# Tuning a nanobody against SctB

Our target was SctB, a bacterial type III secretion component protein: MQTLLNHLASRLGQKPFVSDRQGHYHLHIDNYNLFFRQQGTELVLSSPLSWRHNPKDPSGAELLKTLLQQVTRWGRHAPHALTLDESENLILEARLNLDSLDVQILEQMLTLHVDLLEQVMALLSETQSAPQWKQAIWQP

Our starting binder was this nanobody: QLQLVESGGGLVQAGGSLRLSCTASGSVRKMGWFRQGPGKEREFVAVIYTGTGATYYVDSVKGRFTISRDNAKNTLYLQMNSLKSEDTAVYYCAARGLLRSDSNYWGKGTRVTVSS

Predicted structure:
């Protein structure tokens, strides 16, 4: 994993990644935080979202259903999934097999990850009205 | 550094069509078009995400404009149909890279004039 992350840092024009005390690596792209960890033979790429599911709120359940449908449509051929952690926090996560992973594939998966994060966050910011994609808009 | 080169602007009659092109010199995570009309602020027109392929448009062009991308040529297109006088503007290609990106990258712009 270290050689792969060194290549990624070079391609991103960044200093080498430094792991935290748990051996996890951090990456910040735009307004999004991405985390890498190794789990067995897999690289786990994850991003917690600033949204916590309340199972007693029916509007939250409908929003979660909408998000799951949209991520499936956008990432149909990708390893990304939305999950809930033990505290009901929404997480976007992908598991990548290290044996078949090179820096080009990793960069493609990061691009998809950031795209999915941006689109999910746009939907979350419009929770009070039906989304019409007006808020997935780039500001100059 | 990422460079964006636009082409395809010109003079066209109302109801006509134009296709704008923009070629990127490197990898991008999203590309799009902005426009600036006379005496107006630069406004968002359309975006395409290179990962998901998702597209979004400002309401005023929805159904008339189509954004697309040729991955092999790293080229962004904007097909503009049923053009109106209010579409008159300088059109700017924009991108955000995954690599070495703190801000938007901009092209120099291409002028579109819609005459009645």
């Amino acid at each position: 994993m270290q050689t792969l992350l060194n290549h990624l840092a070079s391609r991103l024009g960044q200093k080498p990644f430094v792991s935290d005390r748990q051996g996890h690596y951090h990456l910040h792209i735009d307004n999004y935080n991405l985390f890498f960890r190794q789990q067995g033979t897999e690289l786990v790429l994850s991003s917690p979202l600033s949204w916590r599911h309340n199972p007693k709120d029916p509007s939250g359940a409908e929003l979660l259903k909408t998000l799951l449908q949209q991520v499936t449509r956008w990432g149909r051929h990708a390893p990304h999934a939305l999950t809930l952690d033990e505290s009901e926090n929404l997480i976007l996560e992908a598991r990548l097999n290290l044996d078949s992973l090179d820096v080009q594939i990793l960069e493609q998966m990061l691009t998809l990850h950031v795209d999915l994060l941006e689109q999910v966050m746009a939907l979350l910011s419009e929770t009070q009205s039906a989304p019409q994609w007006k808020q997935a808009i780039w500001q100059p | 550094q990422l460079q964006l080169v636009e082409s395809g602007g010109g003079l066209v009659q109302a109801g006509g069509s134009l296709r704008l092109s923009c070629t990127a010199s490197g990898s991008v995570r999203k590309m799009g078009w902005f426009r600036q009309g006379p005496g107006k602020e630069r406004e968002f027109v359309a975006v395409i995400y290179t990962g998901t392929g998702a597209t979004y448009y400002v309401d005023s062009v929805k159904g008339r404009f189509t954004i697309s991308r040729d991955n092999a040529k790293n080229t962004l297109y904007l097909q503009m149909n049923s053009l109106k006088s209010e579409d008159t503007a300088v059109y700017y290609c924009a991108a955000r890279g995954l690599l070495r990106s703190d801000s938007n990258y901009w092209g120099k712009g291409t002028r579109v004039t819609v005459s009645s």

The site combined the target's acidic Asp30, Asp115 and Glu118, a greasy patch around Leu12, and a loop carrying Trp138. Numbering runs sequentially along each chain, without an antibody scheme. Everything said here about structures and binding comes from computation, not measurement.

## Step 1: p.Tyr49Arg, p.Thr52Lys, p.Leu99Glu, p.Arg100Val

The starting design served as the current lead. Its Tyr49 touched target Asp115 and Glu118, Thr52 bonded to Asp115 and Gln119, Leu99 met Leu12, and Arg100 had no regular partner. Put simply, these swaps made the binder stick far less tightly in the prediction. No reliable pose emerged, though a charge facing the greasy patch was one suspect.

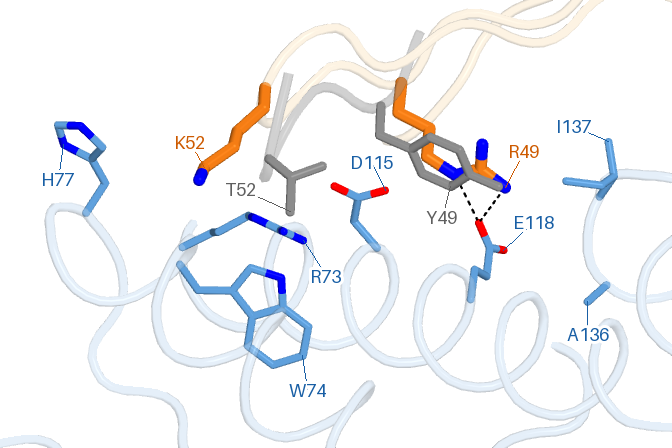
Binder p.Tyr49Arg and p.Thr52Lys near target Asp115 and Glu118, with old side chains gray, new ones orange and target residues blue. These views use one predicted model apiece and draw its polar contacts as dashes; the description keeps to bonds found in a majority of the models.

## Step 2: p.Tyr49Asp

Binder Tyr49 lay against target Asp115 and hydrogen-bonded to Glu118. Once it became aspartate, the modelled interaction was undermined. Asp49 sat close to both acids, which probably repelled it.

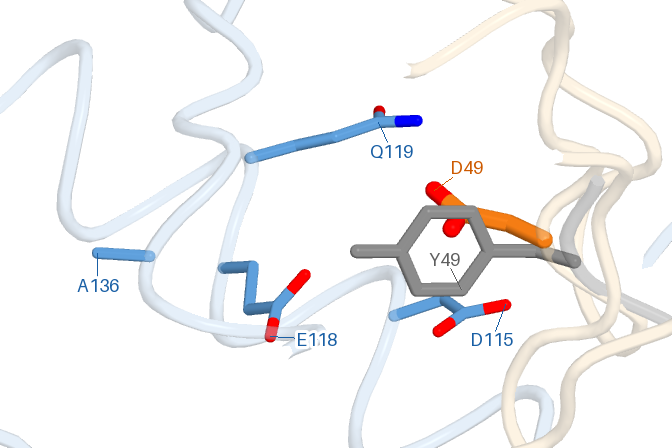
Binder p.Tyr49Asp beside target Asp115 and Glu118.

## Step 3: p.Ala54Tyr, p.Tyr56Val, p.Arg96Lys

Binder Ala54 grazed target Gln119, Tyr56 touched Gln119 and Trp133, and Arg96 engaged Asp30 and Trp138. Let's talk about this trio: it hurt predicted binding. Tyr54 reached Gln119 as Val56 released it. Lys96 kept the Asp30 salt bridge but lost Trp138, perhaps for want of arginine's flat end group.

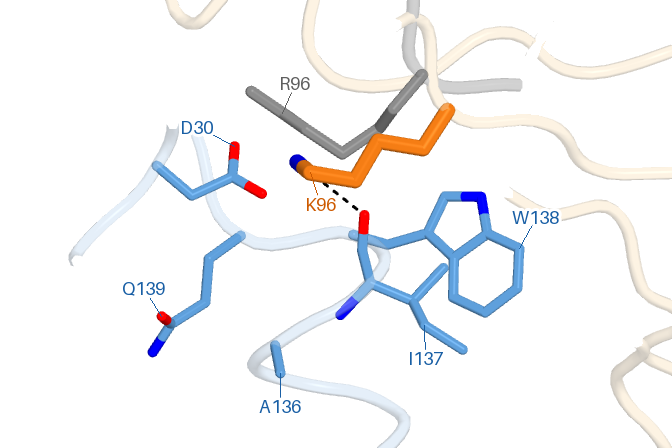
Binder p.Arg96Lys with target Asp30 and Trp138.

## Step 4: p.Ser27Asp

Binder Ser27 only brushed target Glu107. The aspartate variant was expected to bind about on par with the current lead, and was not kept. Asp27 found no lasting partner, suggesting a peripheral position.

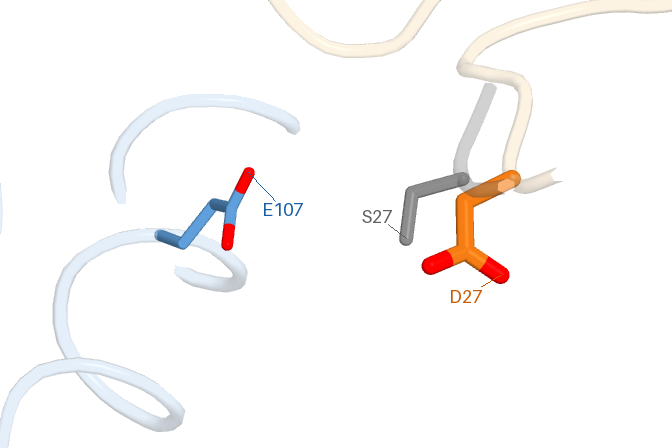
Binder p.Ser27Asp near target Glu107.

## Step 5: p.Arg29His

Binder Arg29 formed salt bridges with target Asp30 and Glu118 and rested on Val114. Judged against the current lead, the histidine variant's computed hold was looser. His29 hydrogen-bonded to Asp115 and Glu118, but this shorter, mostly neutral side chain apparently could not replace the salt bridges.

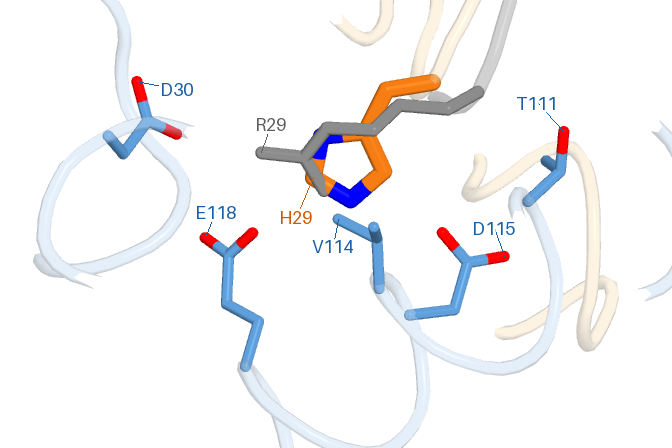
Binder p.Arg29His among target Asp30, Asp115 and Glu118.

## Step 6: p.Thr52Ser, p.Leu98Val, p.Ser101Gly

Binder Thr52 touched target Leu116 alongside its hydrogen bonds, Leu98 covered the greasy patch, and Ser101 skimmed Asp30. Put simply, shrinking all three was predicted to make the binder stick less tightly. Ser52 kept its bonds but lost Leu116, Val98 merely grazed Thr111, and Gly101 had no partner. Lost nonpolar packing seemed the likely cost.

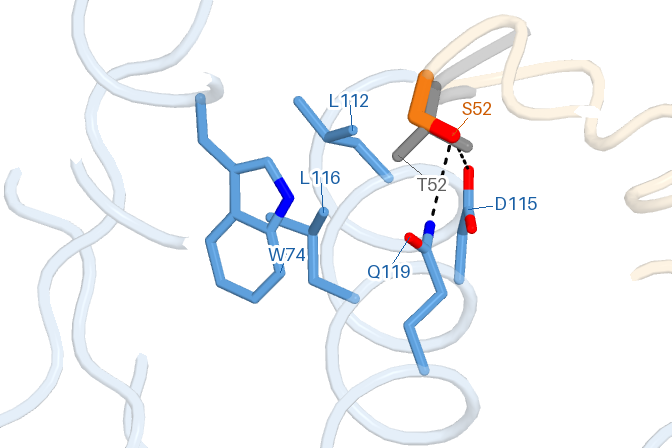
Binder p.Thr52Ser by target Asp115, Leu116 and Gln119.

## Step 7: p.Val47Met, p.Gly51His, p.Thr52Asn, p.Tyr56Ile

Binder Val47 touched target Trp138, Gly51 and Thr52 bonded to Asp115, and Tyr56 bonded to Gln119. Once these swaps were made, the predicted interaction was roughly preserved, and the current lead stayed. Met47 kept Trp138 and Asn52 bonded to Trp74 and Gln119, while His51 and Ile56 made only glancing contact. Gains may have offset losses.

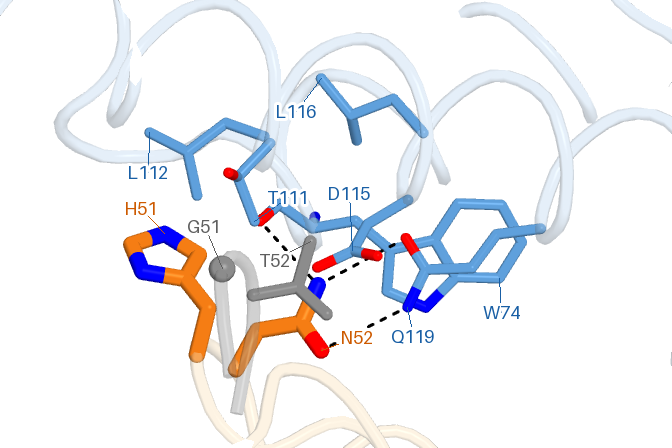
Binder p.Thr52Asn and p.Gly51His near target Trp74, Asp115 and Gln119.

## Step 8: p.Leu99Phe

Binder Leu99 touched only target Leu12. Let's talk about phenylalanine here: it helped predicted binding, and this variant became the current lead. Phe99 reached target Leu8, Leu12, Ile29 and Leu110, so the larger ring probably covered the hydrophobic patch more fully.

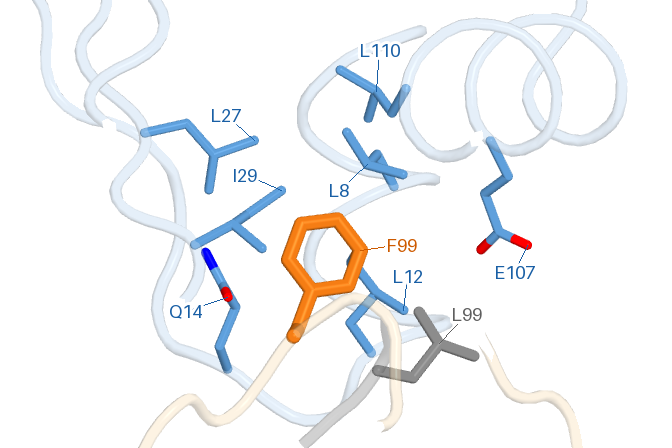
Binder p.Leu99Phe among target Leu8, Leu12, Ile29 and Leu110.

## Step 9: p.Asp102Ser

Binder Asp102 had no persistent contact with the target. The serine variant was expected to bind more weakly than the current lead. Ser102 had no partner either, so local contacts did not explain the result. Elsewhere, binder Phe99 lost target Ile29, and Thr52 lost some contact with Asp115.

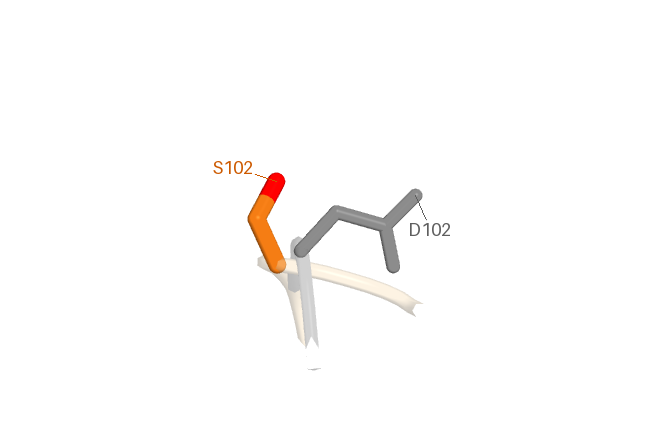
Binder p.Asp102Ser, with no target residue near enough to draw.

## Step 10: p.Lys30Asn, p.Thr52Asn, p.Asn104Val

Binder Lys30 paired with target Glu118 and touched Trp138, Thr52 bonded to Asp115 and Gln119, and Asn104 bonded to Trp138 and Gln139. Put simply, these swaps left the modelled binder sticking far less tightly, without a dependable pose. Asn52 had appeared in a tolerated combination earlier, so suspicion fell on the other two swaps.

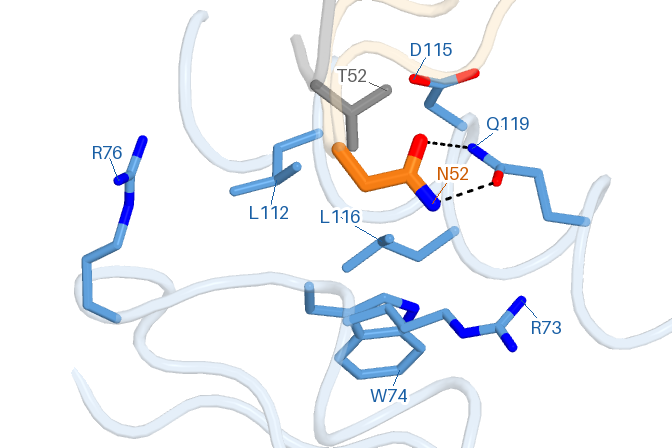
Binder p.Thr52Asn near target Trp74, Asp115 and Gln119.

## Step 11: p.Arg29Gly, p.Val47Ile, p.Tyr56Ile

Binder Arg29 bridged target Asp30 and Glu118, Val47 met Trp138, and Tyr56 bonded to Gln119. Once all three were swapped, the computed interaction was severely undermined. The pose was too uncertain to read, but losing arginine's charge was a plausible cause, as in step 5.

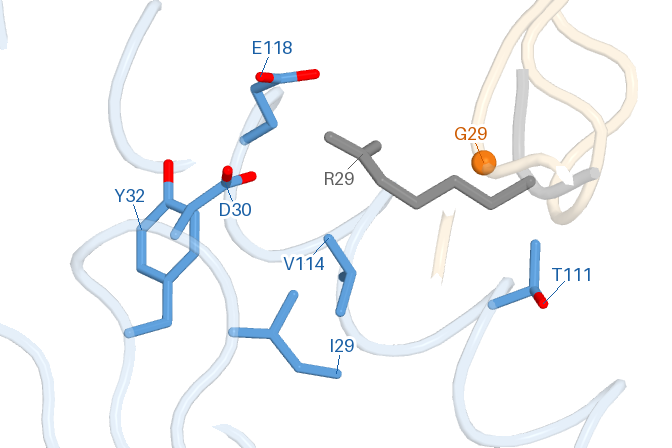
Binder p.Arg29Gly with target Asp30, Val114 and Glu118.

## Step 12: p.Arg29Phe, p.Thr52Glu, p.Arg96Tyr, p.Asn104Trp

Both binder arginines paired with target Asp30, while Thr52 bonded to Asp115 and Asn104 to Trp138. Let's talk about this set: it badly hurt predicted binding, leaving no trustworthy pose. Removing two positive charges and adding a negative one presumably suited this acidic surface poorly.

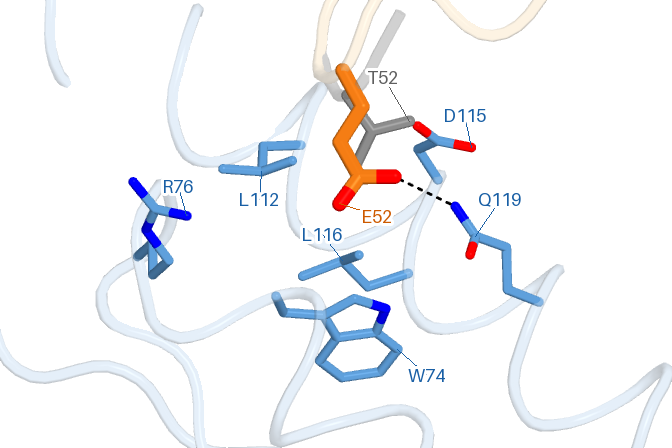
Binder p.Thr52Glu beside target Asp115 and Gln119.

## Step 13: p.Val47Asn, p.Tyr49Ala, p.Thr52Ile, p.Ala94Val

Binder Val47 and Ala94 touched target Trp138, Tyr49 bonded to Glu118, and Thr52 to Asp115 and Gln119. This variant was expected to bind far more weakly than the current lead. Val94 kept Trp138 and Ile52 still lay against the target helix, but Asn47 shifted to Ile137 and Ala49 lost Glu118. Binder Asn104 also lost its Trp138 bond, so several losses probably added up.

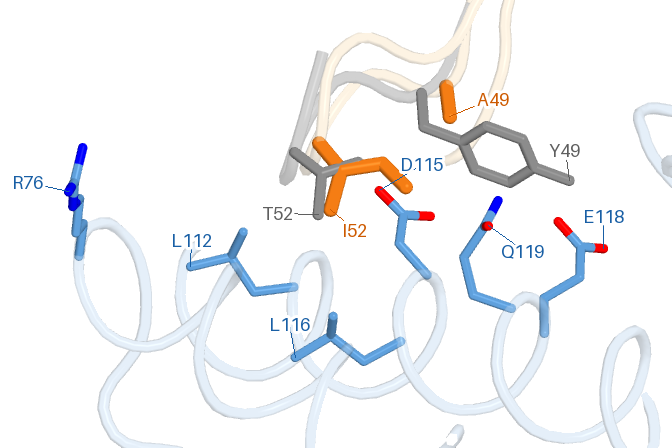
Binder p.Thr52Ile and p.Tyr49Ala by target Asp115, Glu118 and Gln119.

## Step 14: p.Gly51Tyr, p.Thr52Ser, p.Gly97Thr, p.Phe99Ser

Binder Gly51 skimmed the target helix, Thr52 bonded to it, Gly97 had no partner, and Phe99 covered the greasy patch. Judged against the current lead, this variant's predicted hold was looser. Tyr51 reached target Gln108 and Thr111, but Ser52 lost its bonds, Thr97 stayed unengaged, and Ser99 retained only Leu12. Giving up the phenylalanine ring likely contributed.

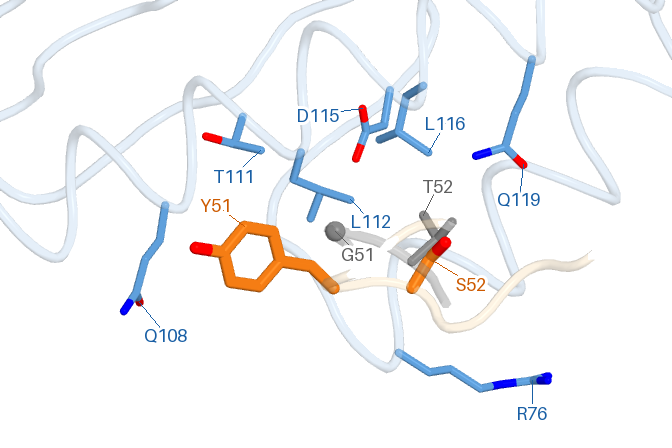
Binder p.Thr52Ser and p.Gly51Tyr near target Gln108, Thr111 and Gln119.

## Step 15: p.Val28Ser, p.Gly51Gln, p.Ala54Thr, p.Arg100Pro

Binder Val28 had no regular partner, while Gly51, Ala54 and Arg100 brushed target Asp115, Gln119 and Gly13, respectively. Put simply, these swaps were predicted to make the binder stick more tightly, and all four joined the current lead. Gln51 bonded to the backbone of target Gln108, Thr54 settled against Gln119, and binder Arg29 gained a salt bridge to Asp115 as Thr52 let go of it. Polar side chains with more reach may have helped, though no swap was tested alone.

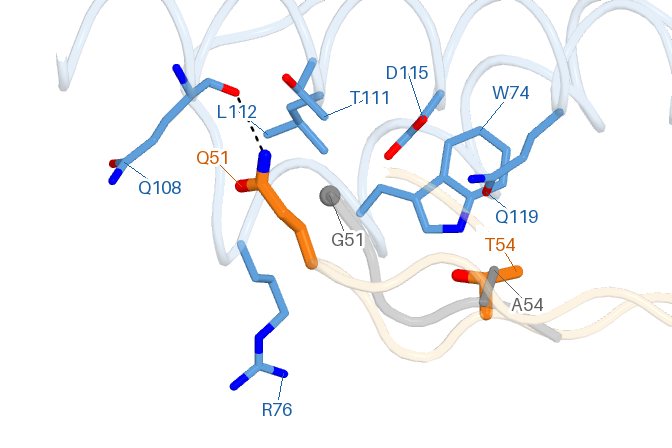
Binder p.Gly51Gln and p.Ala54Thr with target Gln108 and Gln119.

## Step 16: p.Thr50Ile, p.Gly53Glu, p.Asp102Ser

Binder Thr50 and Gly53 lacked stable contacts, while Asp102 now made a backbone hydrogen bond with target Asp30, bringing like charges together. Once these swaps were made, the modelled interaction was strengthened, and all three were carried forward. Ile50 and Glu53 stayed unengaged, and Ser102 bonded to Asp30. Serine may have relieved a repulsion absent in step 9, although its companions could have acted indirectly.

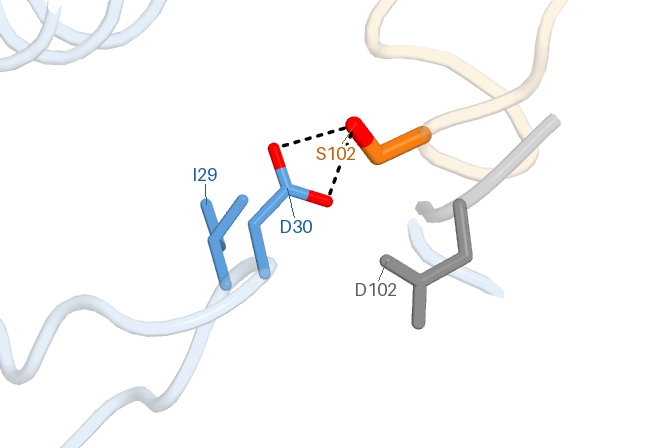
Binder p.Asp102Ser by target Ile29 and Asp30, with the old binder laid onto the new pose.

## Step 17: p.Tyr56Asp, p.Ala94Lys, p.Asn104Asp

Binder Tyr56 rested on target Gln119 and Ile137, while Ala94 and Asn104 met Trp138. Let's talk about placing charges here: it greatly hurt predicted binding. Lys94 kept Trp138 and bonded to the Gln139 backbone, but Asp56 lost Gln119 and Asp104 scarcely reached Trp138. Burying charges against this largely nonpolar loop was probably costly.

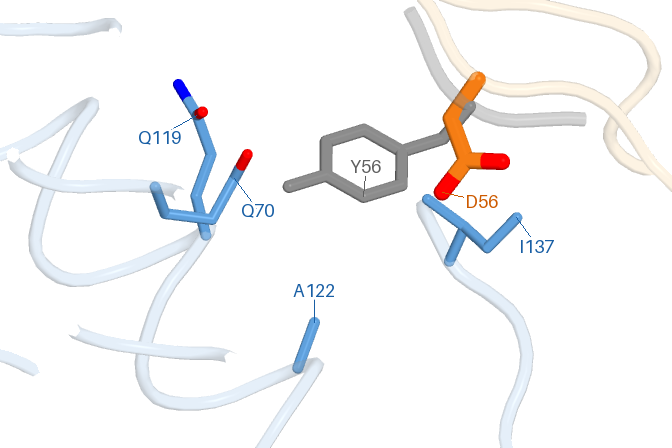
Binder p.Tyr56Asp near target Gln119 and Ile137.

## The resulting design

The best design came from step 16 and was predicted to bind far better than the start. It carried p.Val28Ser, p.Thr50Ile, p.Gly51Gln, p.Gly53Glu, p.Ala54Thr, p.Leu99Phe, p.Arg100Pro and p.Asp102Ser.

Its sequence was: QLQLVESGGGLVQAGGSLRLSCTASGSSRKMGWFRQGPGKEREFVAVIYIQTETTYYVDSVKGRFTISRDNAKNTLYLQMNSLKSEDTAVYYCAARGLFPSSSNYWGKGTRVTVSS

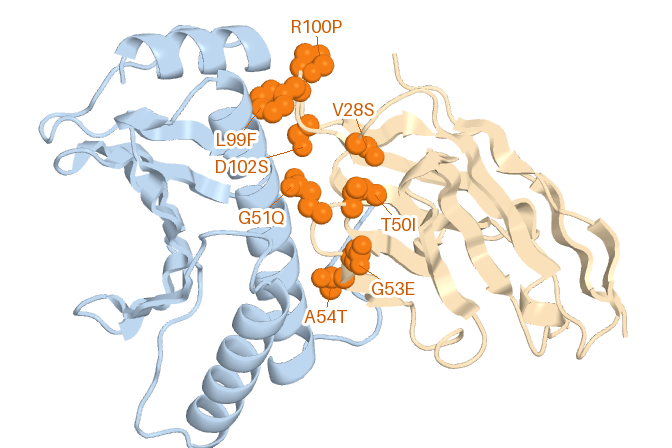
The whole complex, with the target pale blue, the binder pale orange and side chains that differ from the start as orange spheres.

## What SctB wanted from a binder

Opposite target Asp30, Asp115 and Glu118, the predictions favored positive charges and neutral hydrogen bonders: binder Arg29, Lys30, Arg96 and Tyr49. Single swaps supported Arg29 and Tyr49 directly. Over the Leu12 patch they favored large hydrophobic side chains, binder Leu98 and especially Phe99, the only gain traced to a single swap.

Target Trp138 was cradled by binder Phe34, Phe44, Val47, Ala94 and Asn104, a mostly nonpolar lining with one hydrogen-bonding amide, joined by Lys30 and Arg96. Along the target helix, the favored design offered neutral polar Gln51, Thr52 and Thr54 to Gln108 and Gln119.

The predictions disfavored an acid at binder position 49, along with combinations that removed the salt-bridging residues, shrank positions 98 or 99, or added charges around the target's Trp138 loop. Binder Ser102 hurt alone yet belonged to a later improvement, so such a swap is best judged in the design that will carry it.